A minibinder against an Agenet domain-containing protein

The surface this binder covers, on an Agenet domain-containing protein from Solanaceae, is built from strands rich in aromatic side chains, with loops and acidic residues alongside. The binder has 66 residues and three helices.

Target sequence: MSRSLQIGSNQRDRNEFSATPSIKNGNALRIINEYEKGDEVEVASQELGFIGSYYAATIICSTGDDYYRIKYKTLLTDDESEPLEDVFSAPEIRPVPPHQHETMSENGFRLYDMVDVFDNDGWWFGFISAKVGDEYYVYFPTTADNIAYPPHALRFHQEWSNGKWIFLPRQGKIFNLY

Starting binder: MRIPHEEFISKLRAHRKEEYPEDSDAYKYAASILTRYNDAYQALKDAGLLRPQGAIIRLRGEGRLR

Predicted structure:
């Protein structure tokens, strides 16, 4: 059942509304894209040089109108004296992706798999373009670069959309992982 | 090593057609992501902001001001 398979409407996510204490403590209102102080997030900045990247950060506060001040985990100010802070809109922010099980990656990556590469203290989106020895080449669509990385620098790419994680199907796990 | 952008995009499109039924959500998901990143590439290129060499962007003052 690959067509129409469990795309949203017919998939019974038994615990999609599971009442985790943190969700219920927020409000009776289930407001999408709400972040609170101390939340660990990833930022997809749209500024020059950040397109295609996700950088770890912590929410400092809401600044209103779905904007948040964040503090980067590793990025520093230009004088390197302290962590960089900036303000981003909610669409530029996402939760930290769920940890991927080692079994998902134990068969390795396949040609054209969508991945994120950890480099320069952030995750950079790309496509598997080759495997040579124990390394994978990754094509980065925002620069047209093609660079080799060891497997431990890679993760499967996931998209955050409307309060849930989405990724390209592998082995029938497209709707059961989260 | 660089791969010409249009050549690689063409290969991704061919792969998608070989792997997924065109009416499947997997096909639509892959297509939407590729469209988003190809549009980003074109916008950067048109603005003269496409960076040479390396998908990795230096963040400490070399091309970024914060």
């Amino acid at each position: 059942m690959s067509r129409s398979l469990q795309i949203g409407s017919n998939q019974r996510d038994r615990n999609e509304f599971s009442a985790t204490p943190s969700i219920k403590n927020g409000n009776a209102l289930r407001i999408i894209n709400e972040y609170e102080k101390g939340d660990e997030v990833e930022v997809a900045s749209q500024e020059l040089g950040f397109i295609g990247s996700y950088y770890a950060a912590t929410i400092i506060c809401s600044t209103g109108d779905d904007y948040y001040r964040i503090k980067y985990k590793t990025l520093l100010t230009d004088d390197e004296s302290e962590p960089l802070e900036d303000v981003f809109s909610a669409p530029e922010i996402r939760p930290v992706p769920p940890h991927q099980h080692e079994t998902m990656s134990e068969n390795g990556f396949r040609l054209y798999d969508m991945v994120d590469v950890f480099d320069n203290d952030g995750w950079w989106f790309g496509f598997i373009s080759a495997k040579v020895g124990d390394e994978y080449y990754v094509y980065f669509p925002t620069t047209a670069d093609n660079i080799a990385y060891p497997p431990h620098a890679l993760r499967f790419h996931q998209e955050w959309s409307n309060g849930k994680w989405i990724f390209l199907p592998r082995q029938g796990k497209i709707f059961n992982l989260y | 090593m660089r791969i010409p952008h249009e050549e690689f995009i063409s290969k991704l499109r061919a792969h998608r057609k070989e792997e997924y039924p065109e009416d499947s959500d997997a096909y639509k998901y892959a297509a939407s992501i590729l469209t988003r990143y190809n549009d980003a590439y074109q916008a950067l290129k048109d603005a003269g902001l496409l960076r040479p060499q390396g998908a990795i962007i230096r963040l400490r003052g070399e091309g970024r001001l914060r």

At the outset, the binder's first helix lays Phe8 and Leu12 against target Tyr112 and Phe127. Its second covers target Phe125 and Pro141, and its third reaches target Phe50 and Trp124. All structures and outcomes here are computed, and none is confirmed by experiment. Edits always refer to the binder, and each step builds on the best design so far, the current lead.

Step 1 makes K11M, and predicted engagement of the target is essentially unchanged. Lysine and methionine both rest on target Tyr112 from the first helix, suggesting that the charge matters little. The edit is not kept.

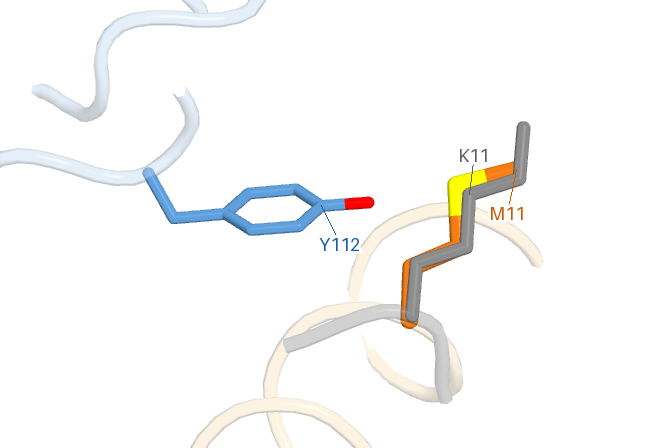
K11M beside target Tyr112, with the old side chain gray, the new one orange and target residues blue. Dashes in these pictures mark polar contacts in a single prediction; the text counts only contacts that most of the models share.

In step 2, H15M, D25W and L65Y are likely a setback. Met15 still meets target Tyr112, Trp25 in the second helix gains target Ile166, and Tyr65 in the tail grazes target Asp78. Binder Lys11 leaves target Tyr112, but the contacts offer no clear culprit.

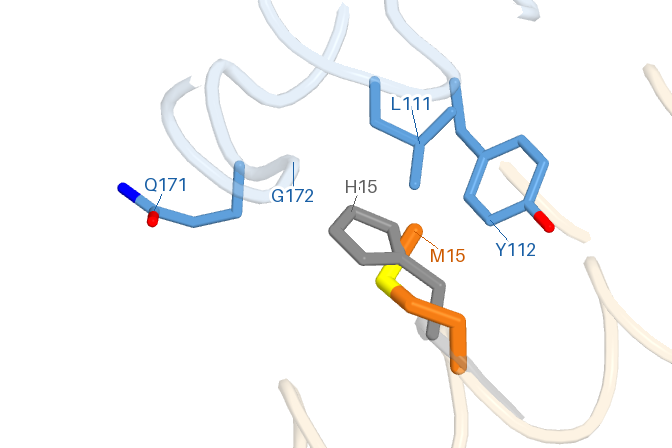
H15M near target Tyr112 and Gln171.

Step 3, Q53H: predicted binding improves over the current lead. In the loop before the third helix, glutamine only brushes target Asp145. Histidine nestles against target Trp124, Phe140, Asp145 and Ile147, hydrogen bonds to target Asp119, and makes a backbone hydrogen bond with that same Asp145. A flat ring with polar nitrogens plausibly suits a site both aromatic and acidic. This variant becomes the current lead.

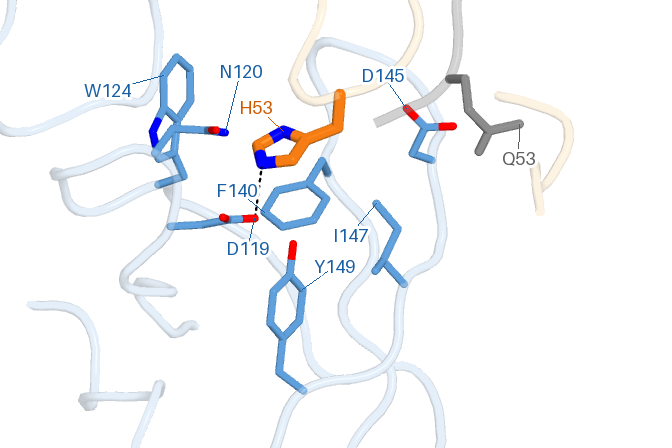
Q53H among target Asp119, Trp124 and Phe140, with the old binder laid onto the new pose.

Step 4 combines L12F, L49G and R64K, which are predicted to hurt binding. Phe12 keeps leucine's aromatic partners, Gly49 gives up a light touch on target Leu48, and Lys64 loses the salt bridge that Arg64 makes with target Asp78 in the current lead. Crowding at position 12 or a looser loop could contribute, but neither is isolated.

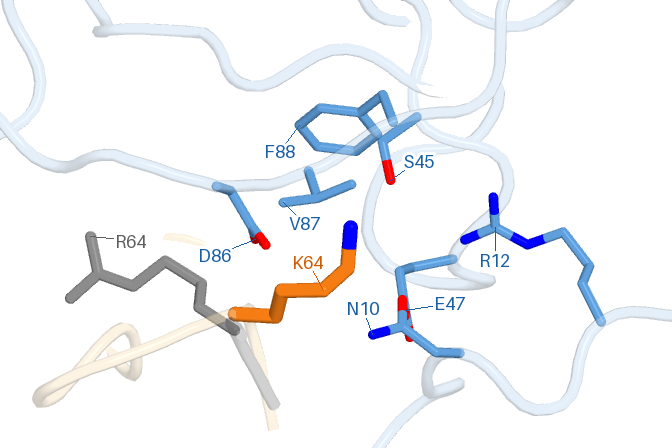
R64K near target Glu47 and Asp86.

With K11G, R60N and G63A in step 5, modelled engagement stays about level, so the current lead stands. Gly11 nearly lets go of target Tyr112, Asn60 drops arginine's contacts with target Phe50 and Leu75, and Ala63 skims target Phe50 and Leu84. Neither long side chain appears essential in this design.

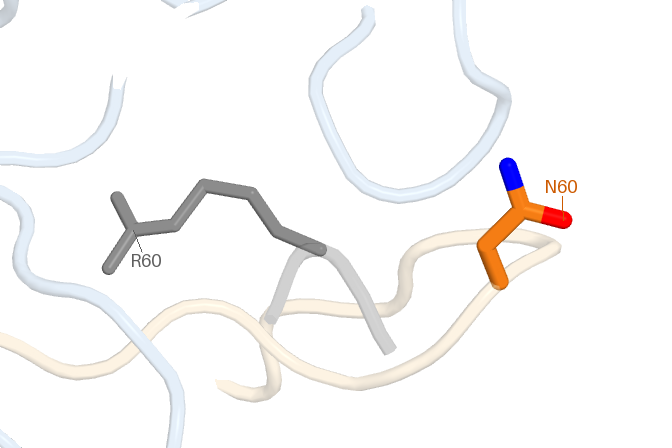
R60N, with the old binder laid onto the new pose and no target residue near enough to draw.

Step 6 brings F8I, I57K and G63K, likely a change for the worse. Phe8 spans target Tyr112, Phe127, Ser129 and Tyr139, whereas isoleucine reaches only the last. Lys57 loses isoleucine's contact with target Trp124. A new salt bridge from Lys63 to target Glu47 apparently cannot repay the lost packing.

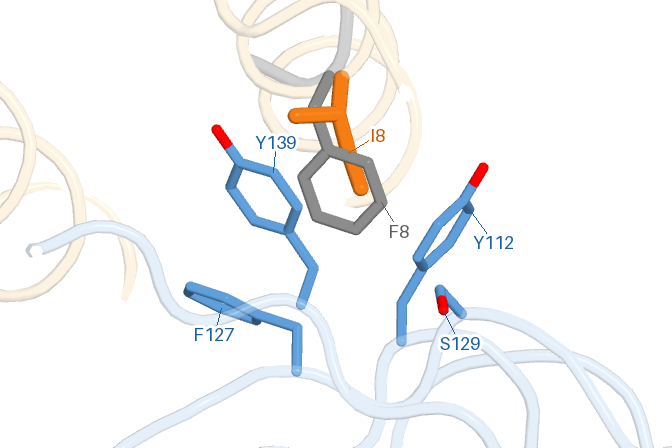
F8I against target Tyr112, Phe127, Ser129 and Tyr139.

Step 7, I57A, G61K and R64E: computed binding strengthens. All lie in the third helix, and the pose shifts. Position 57 trades target Asn120 and Trp124 for target Phe50, Lys61 forms a salt bridge with target Asp121 where glycine had no steady partner, and Glu64 gives up the bridge to target Asp78. The new charge pair is a plausible contributor, though the credit belongs to the set. All three edits enter the current lead.

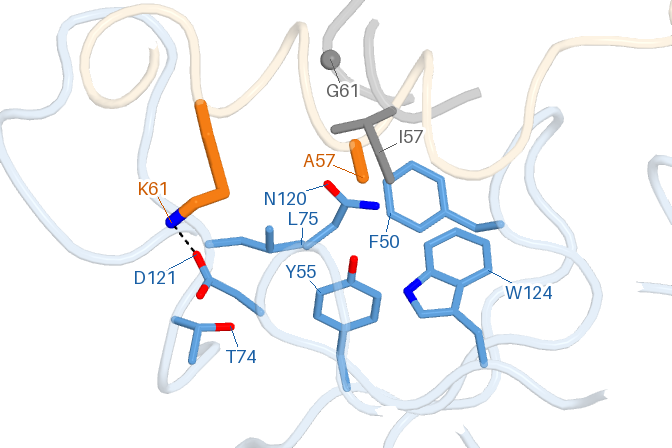
I57A and G61K near target Phe50, Asp121 and Trp124.

In step 8, L12Y, R60L and G63Y are expected to weaken binding. Tyr12 retains leucine's partners, and Tyr63 finds none. By now Arg60 pairs with target Glu47 and leans on target Phe50, and leucine does neither. That loss may matter, although the pose also moves.

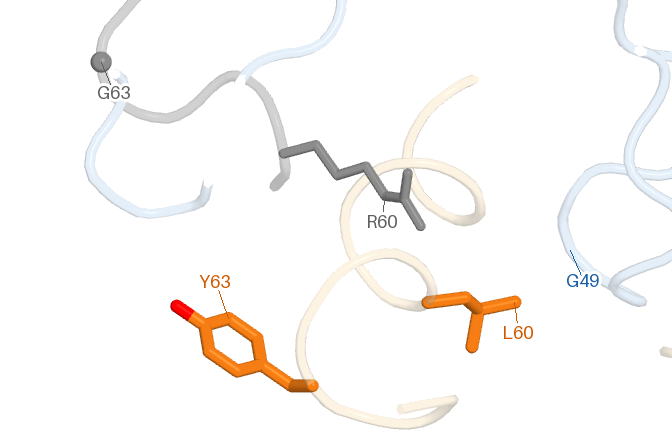
R60L and G63Y near target Gly49, with the old binder laid onto the new pose.

Step 9 tries P52T, R60Y and L65G, and predicted engagement wanes sharply. Tyr60 keeps target Phe50 but cannot form the salt bridge to target Glu47. Thr52, like proline, only grazes target Thr143 and Asp145, and position 65 remains free. Proline may help by stiffening the loop that presents binder His53.

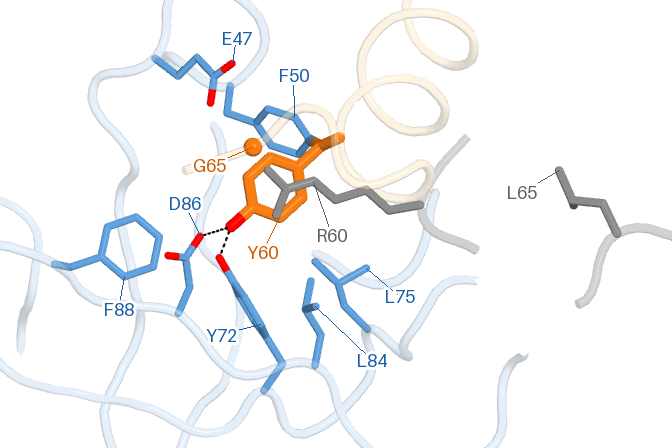
R60Y and L65G near target Glu47 and Phe50, with the old binder laid onto the new pose.

In step 10, L12D, Y20Q and L49V are likely a major setback. No reliable pose emerges, so only the old contacts can guide us. Leu12 sits on target Tyr112 and Phe127, while the loop residues Tyr20 and Leu49 meet target Pro169 and Leu48, respectively. Burying a charged aspartate against aromatic rings would be costly, making it a reasonable suspect.

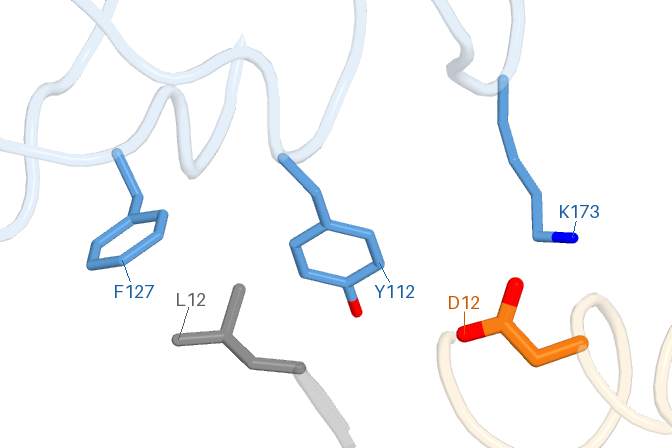
L12D by target Tyr112 and Phe127, with the variant laid onto the earlier pose.

Step 11, H5F, H15Y and Y41F: predicted binding deteriorates greatly. Phe5 replaces histidine's hydrogen bond to target Tyr139 with a backbone one and touches target Pro141. Tyr15 adds hydrogen bonds to the target backbone from Gln171 to Lys173. In the second helix, Phe41 retains little of tyrosine's packing along target Pro141 to Ala144. Added hydrogen bonds evidently do not guarantee a better design.

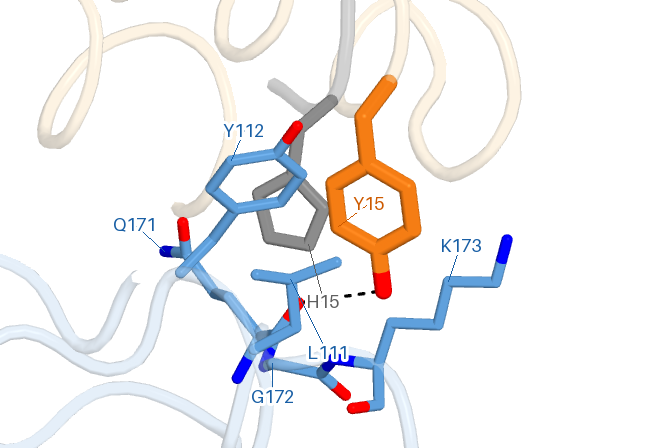
H15Y beside target Tyr112, Gln171 and Lys173.

The F8M, H15S and H53F edits of step 12 hurt modelled binding. Met8 keeps only target Tyr139, while Ser15 still touches target Tyr112. Phe53 fills histidine's site but lacks the hydrogen bonds that His53 now makes to target Asp119 and Tyr149. Reduced packing and lost polar bonds are both plausible causes.

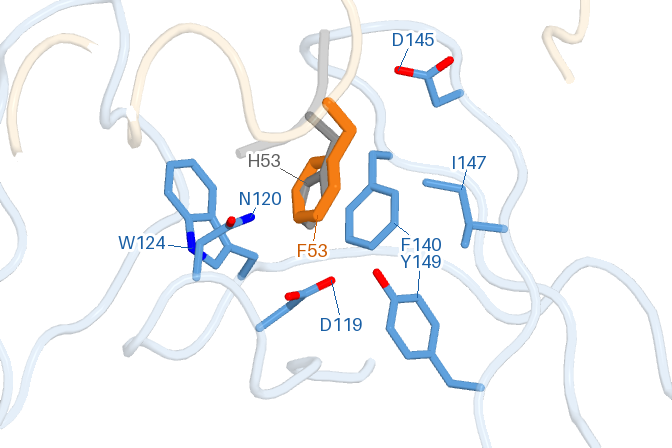
H53F among target Asp119, Trp124 and Tyr149.

For step 13, with I33F, H53I and G63Y, computed engagement falls steeply. Ile53 still meets target Trp124 and Phe140 but loses target Ile147 and histidine's side-chain hydrogen bonds. Phe33, in the second helix, exchanges target Phe125 for target Leu168, and Tyr63 has no steady partner. This again hints that position 53 needs a polar ring, though position 33 may share the blame.

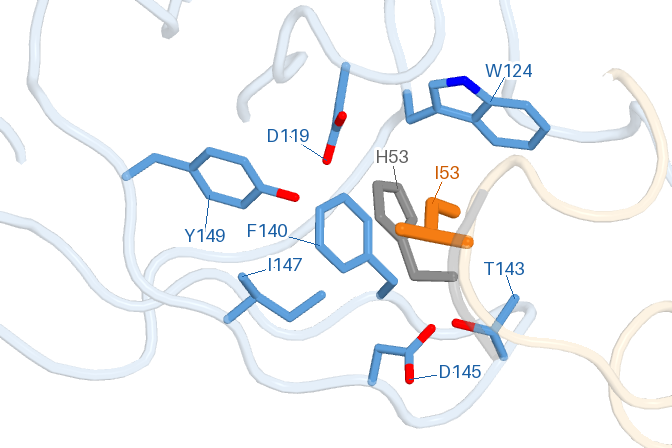
H53I among target Asp119, Trp124 and Phe140.

Step 14 joins H15Y, E19Q and P52T, likely a large loss. Tyr15 again bonds to the target backbone, Gln19 stays on target Gln171, and Thr52 remains at the margin. These contacts do not explain the result. Both H15Y and P52T recur from earlier poor variants, casting suspicion on each without separating them.

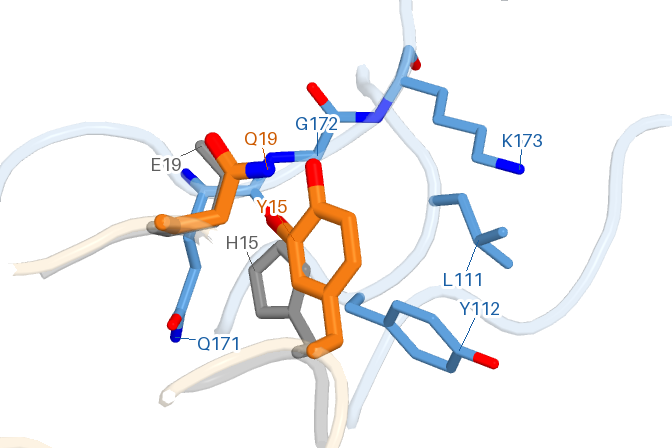
H15Y and E19Q near target Tyr112, Gln171 and Lys173.

Step 15, L65G alone: predicted binding holds steady, and the current lead is retained. Neither residue makes lasting contact from the tail. The drop in step 9 therefore probably arises from P52T, R60Y or both.

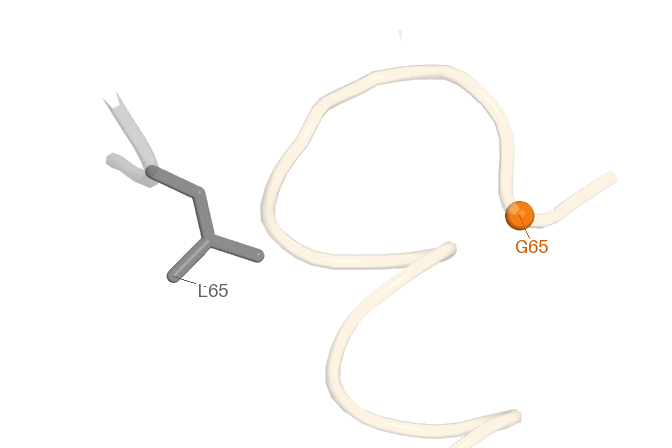
L65G, with the old binder laid onto the new pose and no target residue near enough to draw.

In step 16, F8W, Y20N and K61H are predicted to hurt binding badly, and the variant cannot be placed with confidence. The edits replace Phe8 on the target's aromatic patch, Tyr20 with its hydrogen bond to the backbone of target Pro169, and Lys61 with its bridge to target Asp121. Tryptophan may be too bulky, but any of these could be responsible.

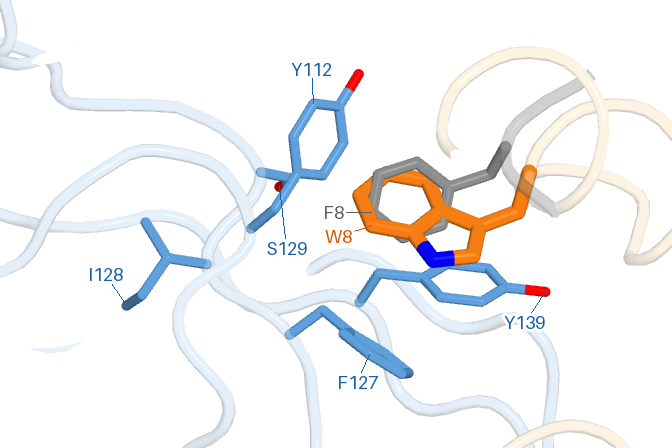
F8W near target Tyr112, Phe127 and Tyr139.

The best design overall comes from step 7 and carries Q53H, I57A, G61K and R64E. It is predicted to bind better than the start, with a confidently modelled interface.

Final binder: MRIPHEEFISKLRAHRKEEYPEDSDAYKYAASILTRYNDAYQALKDAGLLRPHGAIARLRKEGELR

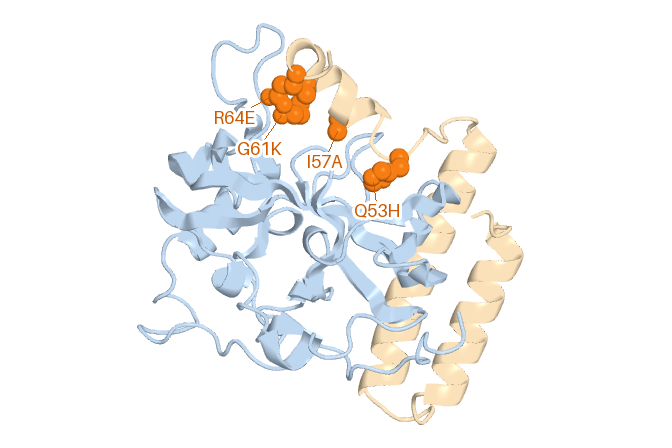
The final complex, with the target pale blue, the binder pale orange and the side chains changed by Q53H, I57A, G61K and R64E as orange spheres.

The predictions favor a binder that covers the target's aromatic strands and answers its acidic residues. Binder Phe8 and Leu12 supply hydrophobic packing on target Tyr112 and Phe127, while binder Ile33, Tyr37 and Tyr41 cover target Phe125 and the Pro141 loop. The clearest preference, supported by a lone edit, is histidine at binder position 53, a ring that both packs and hydrogen bonds. Grouped edits suggest a small residue at 57, positive side chains at 60 and 61 facing target Glu47 and Asp121, and keeping binder His15, Tyr20 and Pro52. Binder positions 11 and 65 look tolerant. On the same grouped evidence, the predictions disfavor resizing Phe8, putting a charge or a larger side chain at 12, and making 53 purely hydrophobic.